# Reviewing a nanobody interface with a BON domain-containing protein

The nanobody covers a mostly helical surface on its target, a BON domain-containing protein from the Terrabacteria group. One part of this surface presents tryptophans beside aspartates, while the other presents arginine and aspartate among small and aliphatic residues.

Target sequence: MTYQIQVQGRLDEDWSDWFSGMTVTFESGVTTLTGPVADQAALRGILTRIWDLNLTLLSVTRGGAL

Starting nanobody: QVQLVESGGGLVQAGGSLRLSCVVSGSVTNVHAVGWYRQAPGKQRELVAAILDSGKILYVDSVKGRFTISKDNAKKTVYLQMNSLKPEDTADYFCNLDLDDSYGNRVWGQGTQVTVSS

Numbering is sequential along each chain and follows no antibody scheme. At the start, the binder's CDR2 residues Leu52, Lys56 and Leu58 cover target Asp14, Trp15, Asp17 and Trp18. Binder framework residues Tyr37 and Leu47 meet target Asp52, and in CDR3, Asp98 and Arg106 pair with target Arg49 and Asp52, respectively.

All structures and effects described here are computed predictions, evaluated at the binding interface, rather than measurements. Each design mutates the parent, meaning the best nanobody up to that point.

## Leu52→Gln

Leu52→Gln in CDR2 is predicted to destabilize the complex. Leucine rests against target Asp17 and Trp18. Glutamine stays against Asp17 but trades the tryptophan packing for a hydrogen bond to that residue's backbone, while binder Lys56 loses its salt bridge to target Asp17. The new polar bond apparently does not repay these losses.

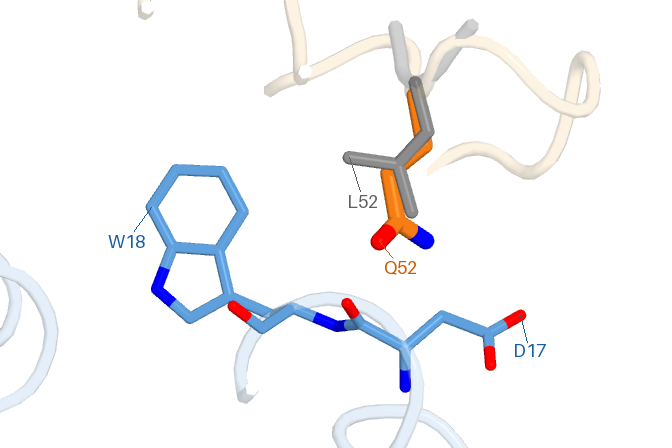
Leu52→Gln, with the old side chain in gray, the new one in orange, and target Asp17 and Trp18 in blue. Here and below, any dashes link polar atoms that lie close in one sampled model; the discussion ignores those that don't recur across predictions.

## Asp98→Ala

Asp98→Ala in CDR3 is expected to reduce affinity sharply. The parent's aspartate forms a salt bridge with target Arg49, which a methyl group cannot replace. The mutant cannot be placed reliably on the target, so its contacts are unknown, but the result suggests that this charge pair anchors the interface.

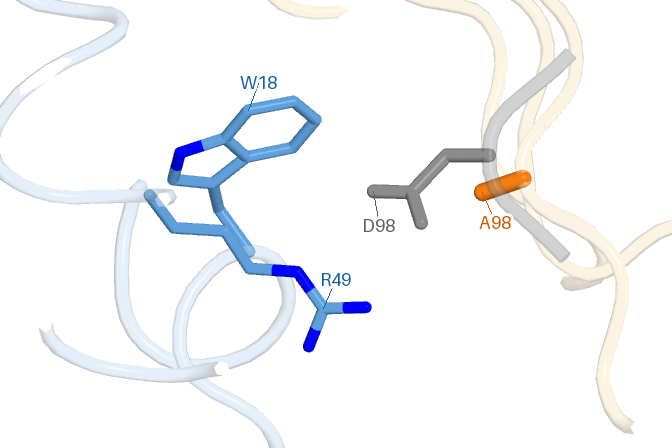
Asp98→Ala superimposed on the parent's pose, with target Trp18 and Arg49.

## Leu52→Arg and Arg106→Lys

Together, Leu52→Arg in CDR2 and Arg106→Lys in CDR3 are predicted to destabilize the complex. Arg52 keeps leucine's packing partners and adds a salt bridge to target Asp17 and a hydrogen bond to its backbone. Binder Ser54 also bonds to that aspartate, but binder Lys56 loses its bridge to it, and binder Leu58 leaves target Asp14.

Lys106 still pairs with target Asp52, which now lies near the like charge of binder Asp98. The gains seem to disturb existing interactions, though neither mutation can be blamed separately.

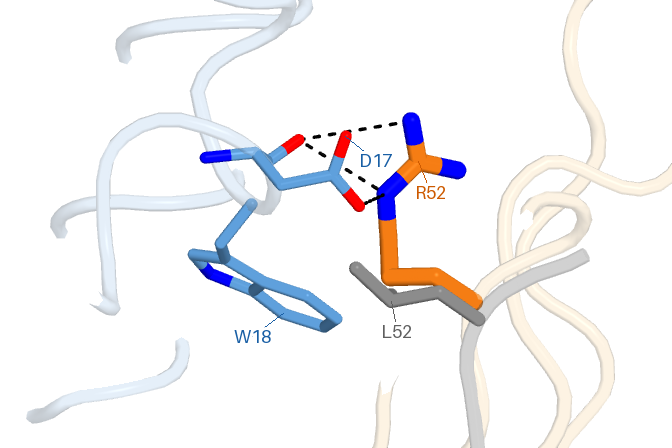
Leu52→Arg beside target Asp17 and Trp18.

## Leu58→Ile

Expected affinity falls with Leu58→Ile in CDR2. Leucine spans target Asp14, Trp15 and Trp18, whereas isoleucine reaches only the tryptophans, and binder Lys56 also stops packing against Asp14. Moving the branch toward the backbone probably spoils the fit, even with size and hydrophobicity preserved.

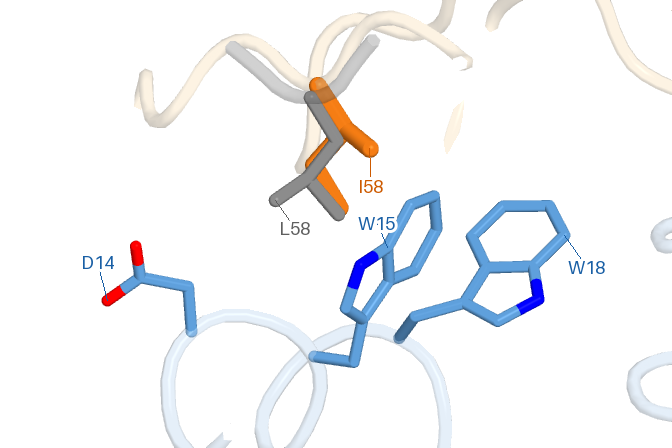
Leu58→Ile with target Asp14, Trp15 and Trp18.

## Ala50→Met

With Ala50→Met in CDR2, the complex is predicted to be less stable. Alanine only grazes target Trp18, while methionine lies against it. That added contact does not explain the result, although a long, flexible side chain may be costly to accommodate here.

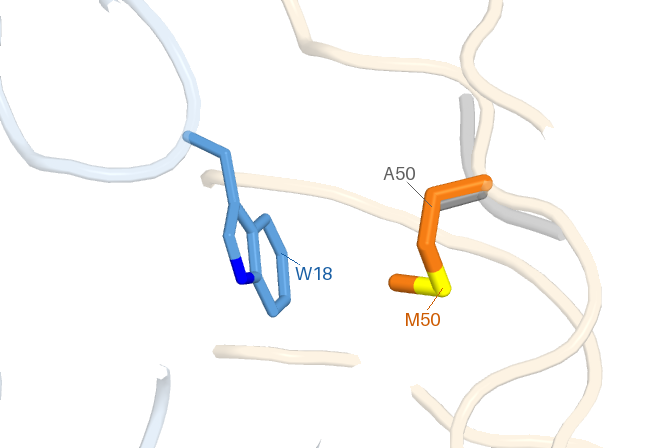
Ala50→Met next to target Trp18.

## Tyr59→Thr

Tyr59→Thr in CDR2 leaves expected affinity about the same, and the parent is retained. Both side chains make only marginal contact with target Trp15, so the aromatic ring seems to contribute little to the interface.

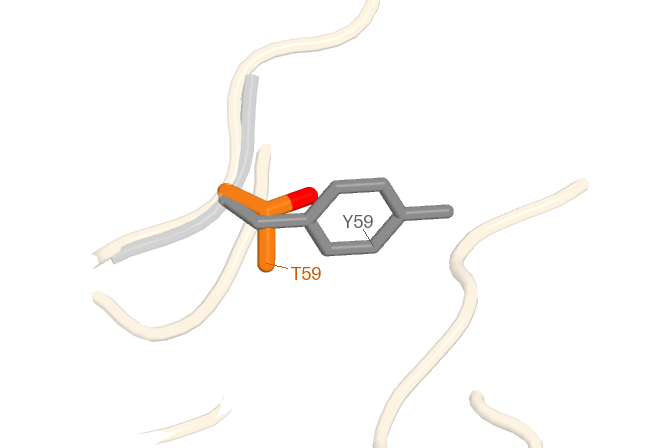
Tyr59→Thr, with no target residue near enough to be drawn.

## Leu58→Met and Arg106→Asn

Combining Leu58→Met in CDR2 with Arg106→Asn in CDR3 is expected to reduce affinity. Methionine keeps contact with target Asp14 and Trp15 but loses Trp18. Asparagine has no lasting target contact, giving up the salt bridge to target Asp52 along with arginine's unfavorable proximity to target Arg49. Either mutation, or both, could be responsible.

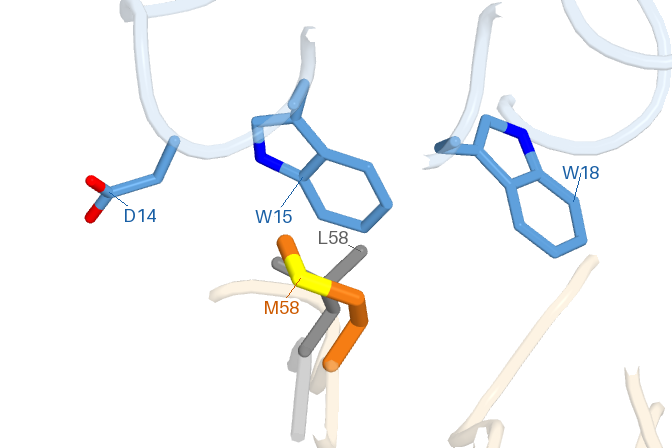
Leu58→Met alongside target Asp14, Trp15 and Trp18.

## His32→Phe and Arg106→Val

Predicted stability is essentially unchanged by His32→Phe in CDR1 with Arg106→Val in CDR3, and neither is kept. Phenylalanine preserves histidine's contact with target Arg49 and also reaches target Trp18. Valine removes both the attraction to target Asp52 and the repulsion from Arg49. Those electrostatic changes may cancel, or the added aromatic contact may offset a loss.

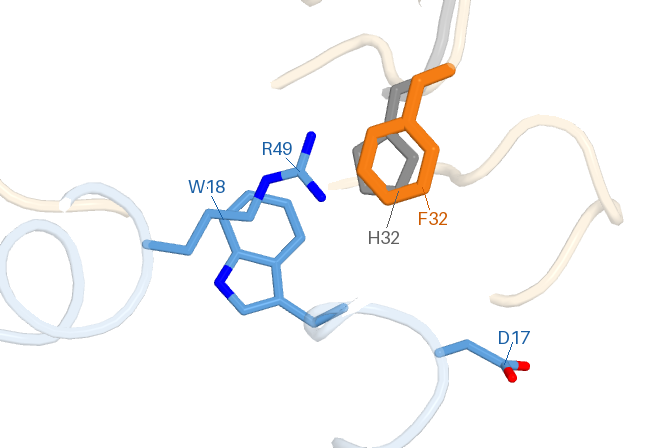
His32→Phe with target Asp17, Trp18 and Arg49.

## Leu58→Phe

Leu58→Phe is predicted to destabilize the complex. The ring meets target Asp14, Trp15 and Trp18 just as leucine does, so the contacts offer no explanation. Taken with the isoleucine design, this suggests that the CDR2 site depends on leucine's shape as well as its hydrophobicity.

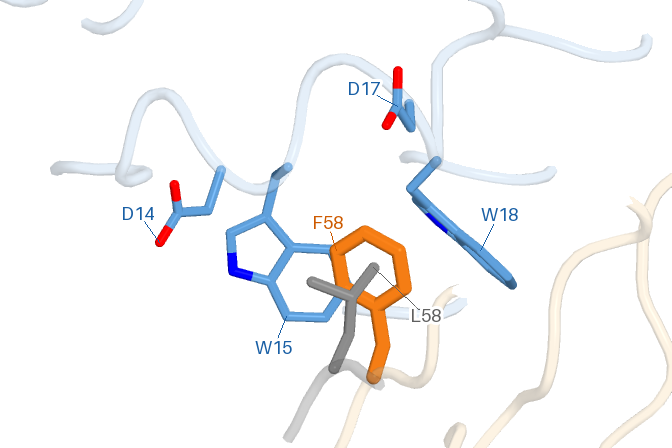
Leu58→Phe among target Asp14, Trp15, Asp17 and Trp18.

## Tyr59→Phe

No appreciable change in affinity is expected from Tyr59→Phe, so the starting nanobody remains the parent. With or without the hydroxyl, this CDR2 ring only brushes target Trp15. Binder Ala33 settles against target Trp18, to no evident benefit.

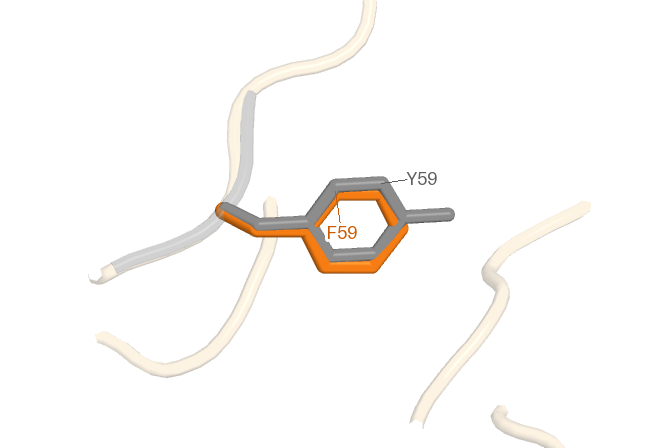
Tyr59→Phe, with no target residue within drawing distance.

## Ser102→Gly and Tyr103→Ala

The CDR3 pair Ser102→Gly and Tyr103→Ala is predicted to stabilize the complex, and this design becomes the parent. Serine and tyrosine lightly touch target Ala41 and Arg44, respectively. Their replacements are just as peripheral, with glycine skimming target Asp39, Ala41 and Ala42, and alanine skimming Ala41. Such faint contacts do not explain the gain. Smaller residues may let the loop settle more easily, but the two contributions cannot be separated.

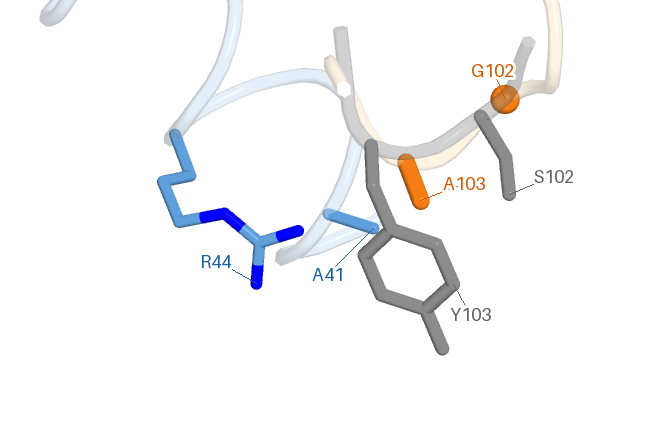
Ser102→Gly and Tyr103→Ala near target Ala41 and Arg44.

## Ala33→Thr

Ala33→Thr in CDR1 is expected to enhance affinity and is carried forward. Alanine hardly reaches target Trp18, whereas threonine hydrogen-bonds to target Arg49. Binder Asp101 gains a salt bridge to the same arginine, and binder Val60 comes to rest on target Trp15. Meanwhile, binder His32 loses the contacts it makes with Trp18 and Arg49 in the parent. A small hydroxyl-bearing partner for the arginine, with the accompanying adjustments, appears to outweigh that loss.

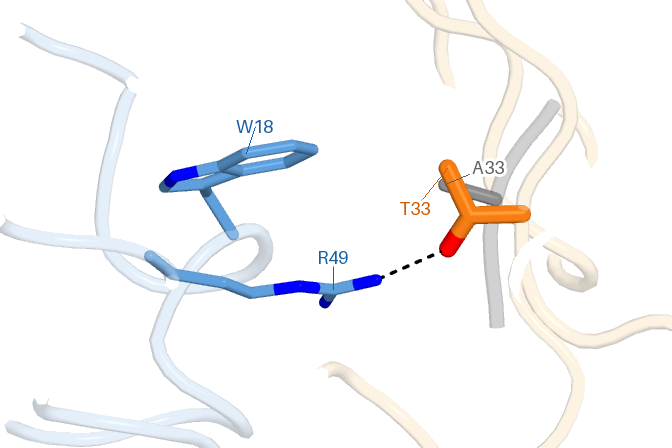
Ala33→Thr beside target Trp18 and Arg49.

## Val34→Met and Asp101→Glu

Val34→Met in CDR1 with Asp101→Glu in CDR3 has little effect on predicted stability, and the parent stands. Neither residue at position 34 engages the target consistently. At 101, glutamate exchanges aspartate's packing and salt bridge with target Arg49 for a hydrogen bond to target Ser20, suggesting that this particular bridge is replaceable.

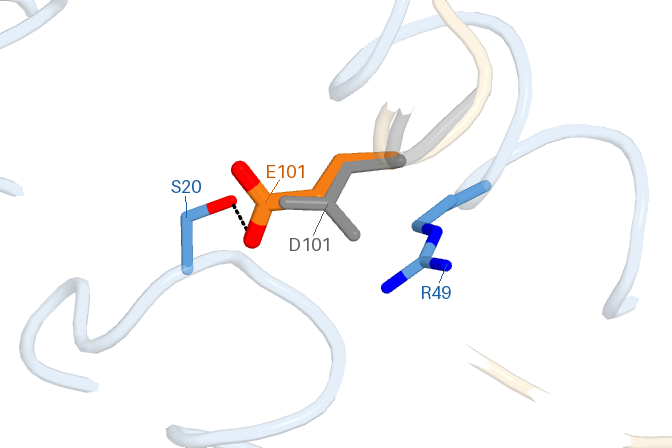
Asp101→Glu with target Ser20 and Arg49.

## Gly102→Asn

A more stable complex is predicted for Gly102→Asn in CDR3, which gives the new parent. Before the mutation, glycine's backbone hydrogen-bonds to target Thr48. Asparagine instead lies loosely along target Ala41, Ala42, Arg44 and Gly45, while binder Ala103 moves against Thr48 and binder Asp101 loses its bridge to target Arg49. Since asparagine's own contacts are light, the benefit may come from how the loop sits on the helix.

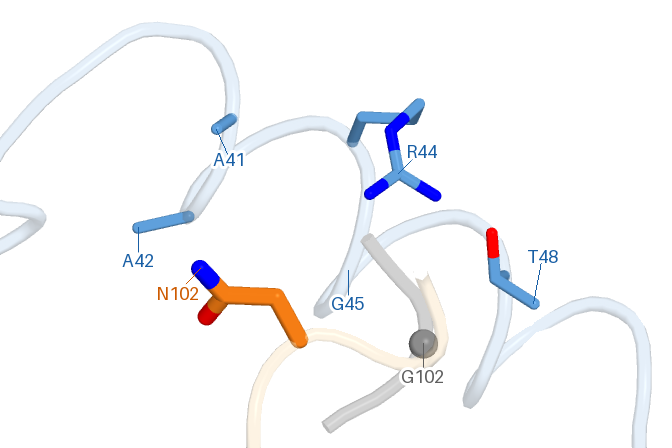
Gly102→Asn with target Ala41, Ala42, Arg44, Gly45 and Thr48.

## Lys56→Asp and Leu58→Met

In CDR2, Lys56→Asp plus Leu58→Met is expected to reduce affinity. Lysine lies against target Asp14 and Asp17, bonding to the former's backbone and forming a salt bridge with the latter. Aspartate keeps only the packing against Asp17 and sets a like charge beside it, although binder Ser54 gains a hydrogen bond there. Methionine retains target Trp15 but loses Asp14 and Trp18. Repulsion and poorer packing are both plausible causes.

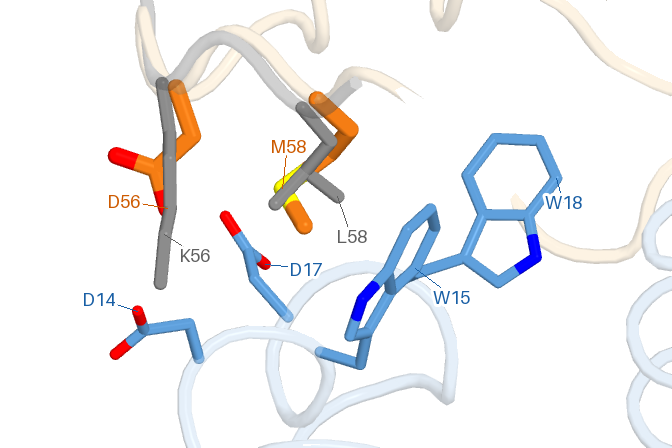
Lys56→Asp and Leu58→Met with target Asp14, Trp15, Asp17 and Trp18.

## Thr33→Glu

Thr33→Glu in CDR1 is predicted to destabilize the complex. The hydrogen bond to target Arg49 becomes a salt bridge, so the contacts alone do not account for the decline. Because binder Asp98 already pairs with that arginine, another carboxylate may cost more in crowding and lost hydration than it returns.

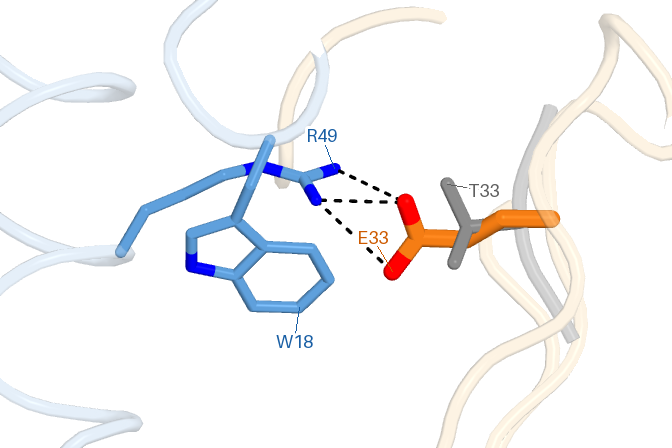
Thr33→Glu near target Trp18 and Arg49.

## Lys56→Arg and Gly104→Gln

Expected affinity holds roughly steady with Lys56→Arg in CDR2 and Gly104→Gln in CDR3, and the pair is not adopted. Arginine keeps the packing and salt bridge with target Asp17 but lets go of target Asp14, while binder Ser54 gains a hydrogen bond to Asp17. Position 104 shifts its glancing contact from target Arg44 to Ala41. Preserving the positive charge at 56 may be what matters most.

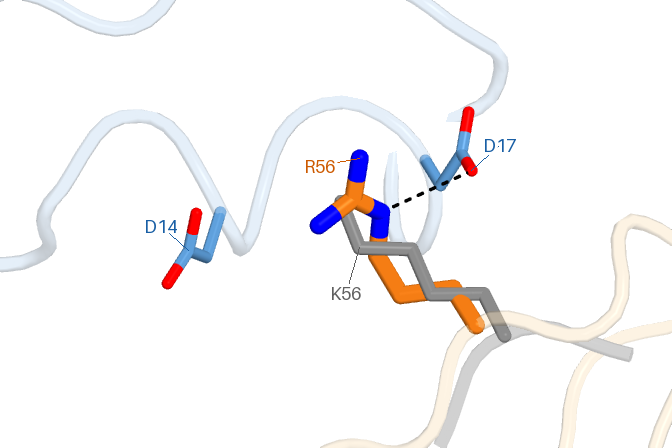
Lys56→Arg beside target Asp14 and Asp17.

## Ala33→Thr, Ser102→Asn and Tyr103→Ala

The best design overall carries these three mutations, reaching Asn102 by way of glycine. Together they are predicted to stabilize the complex greatly relative to the start, and the interface is modelled with confidence.

Final nanobody: QVQLVESGGGLVQAGGSLRLSCVVSGSVTNVHTVGWYRQAPGKQRELVAAILDSGKILYVDSVKGRFTISKDNAKKTVYLQMNSLKPEDTADYFCNLDLDDNAGNRVWGQGTQVTVSS

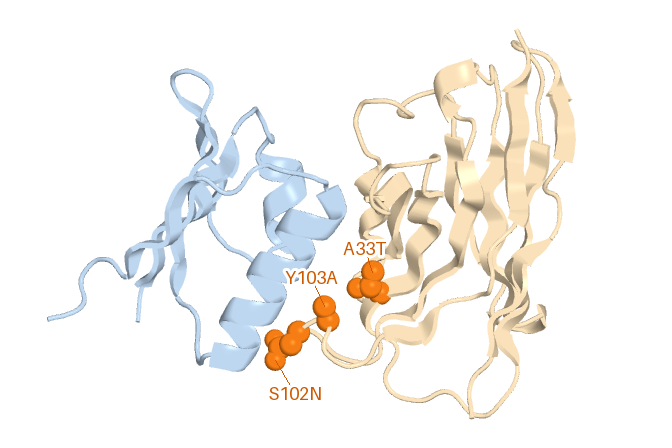
The whole final complex, with the target in pale blue, the binder in pale orange, and the side chains that differ from the start as orange spheres.

## What this target wants from a binder

Over target Trp15 and Trp18, the predictions favor closely fitted aliphatic side chains: binder Leu47, Ala50, Leu52, Leu58 and Val60. Binder Tyr37 and the Leu47 backbone also hydrogen-bond to target Asp52, though no mutation tests these framework residues.

At target Arg49, they favor the carboxylate of binder Asp98, supported by a small, neutral hydrogen-bonding residue such as threonine at 33. Target Asp17 appears to suit a positive partner at binder position 56. Binder Arg106 pairs with target Asp52, but its value is uncertain because it is never mutated alone. Near target Ala41 to Thr48, the preferred CDR3 carries Asn102 and Ala103, while the peripheral binder position 59 tolerates change.

Above all, the predictions argue against removing binder Asp98. They also disfavor methionine at 50, glutamate at 33, reshaping Leu58, and polar replacements at 52 that displace the Lys56 salt bridge. An acid at 56 is suspect, though seen only in a paired mutation. On this surface, an added contact or salt bridge does not by itself raise predicted affinity, so each is best judged alongside the interactions it disturbs.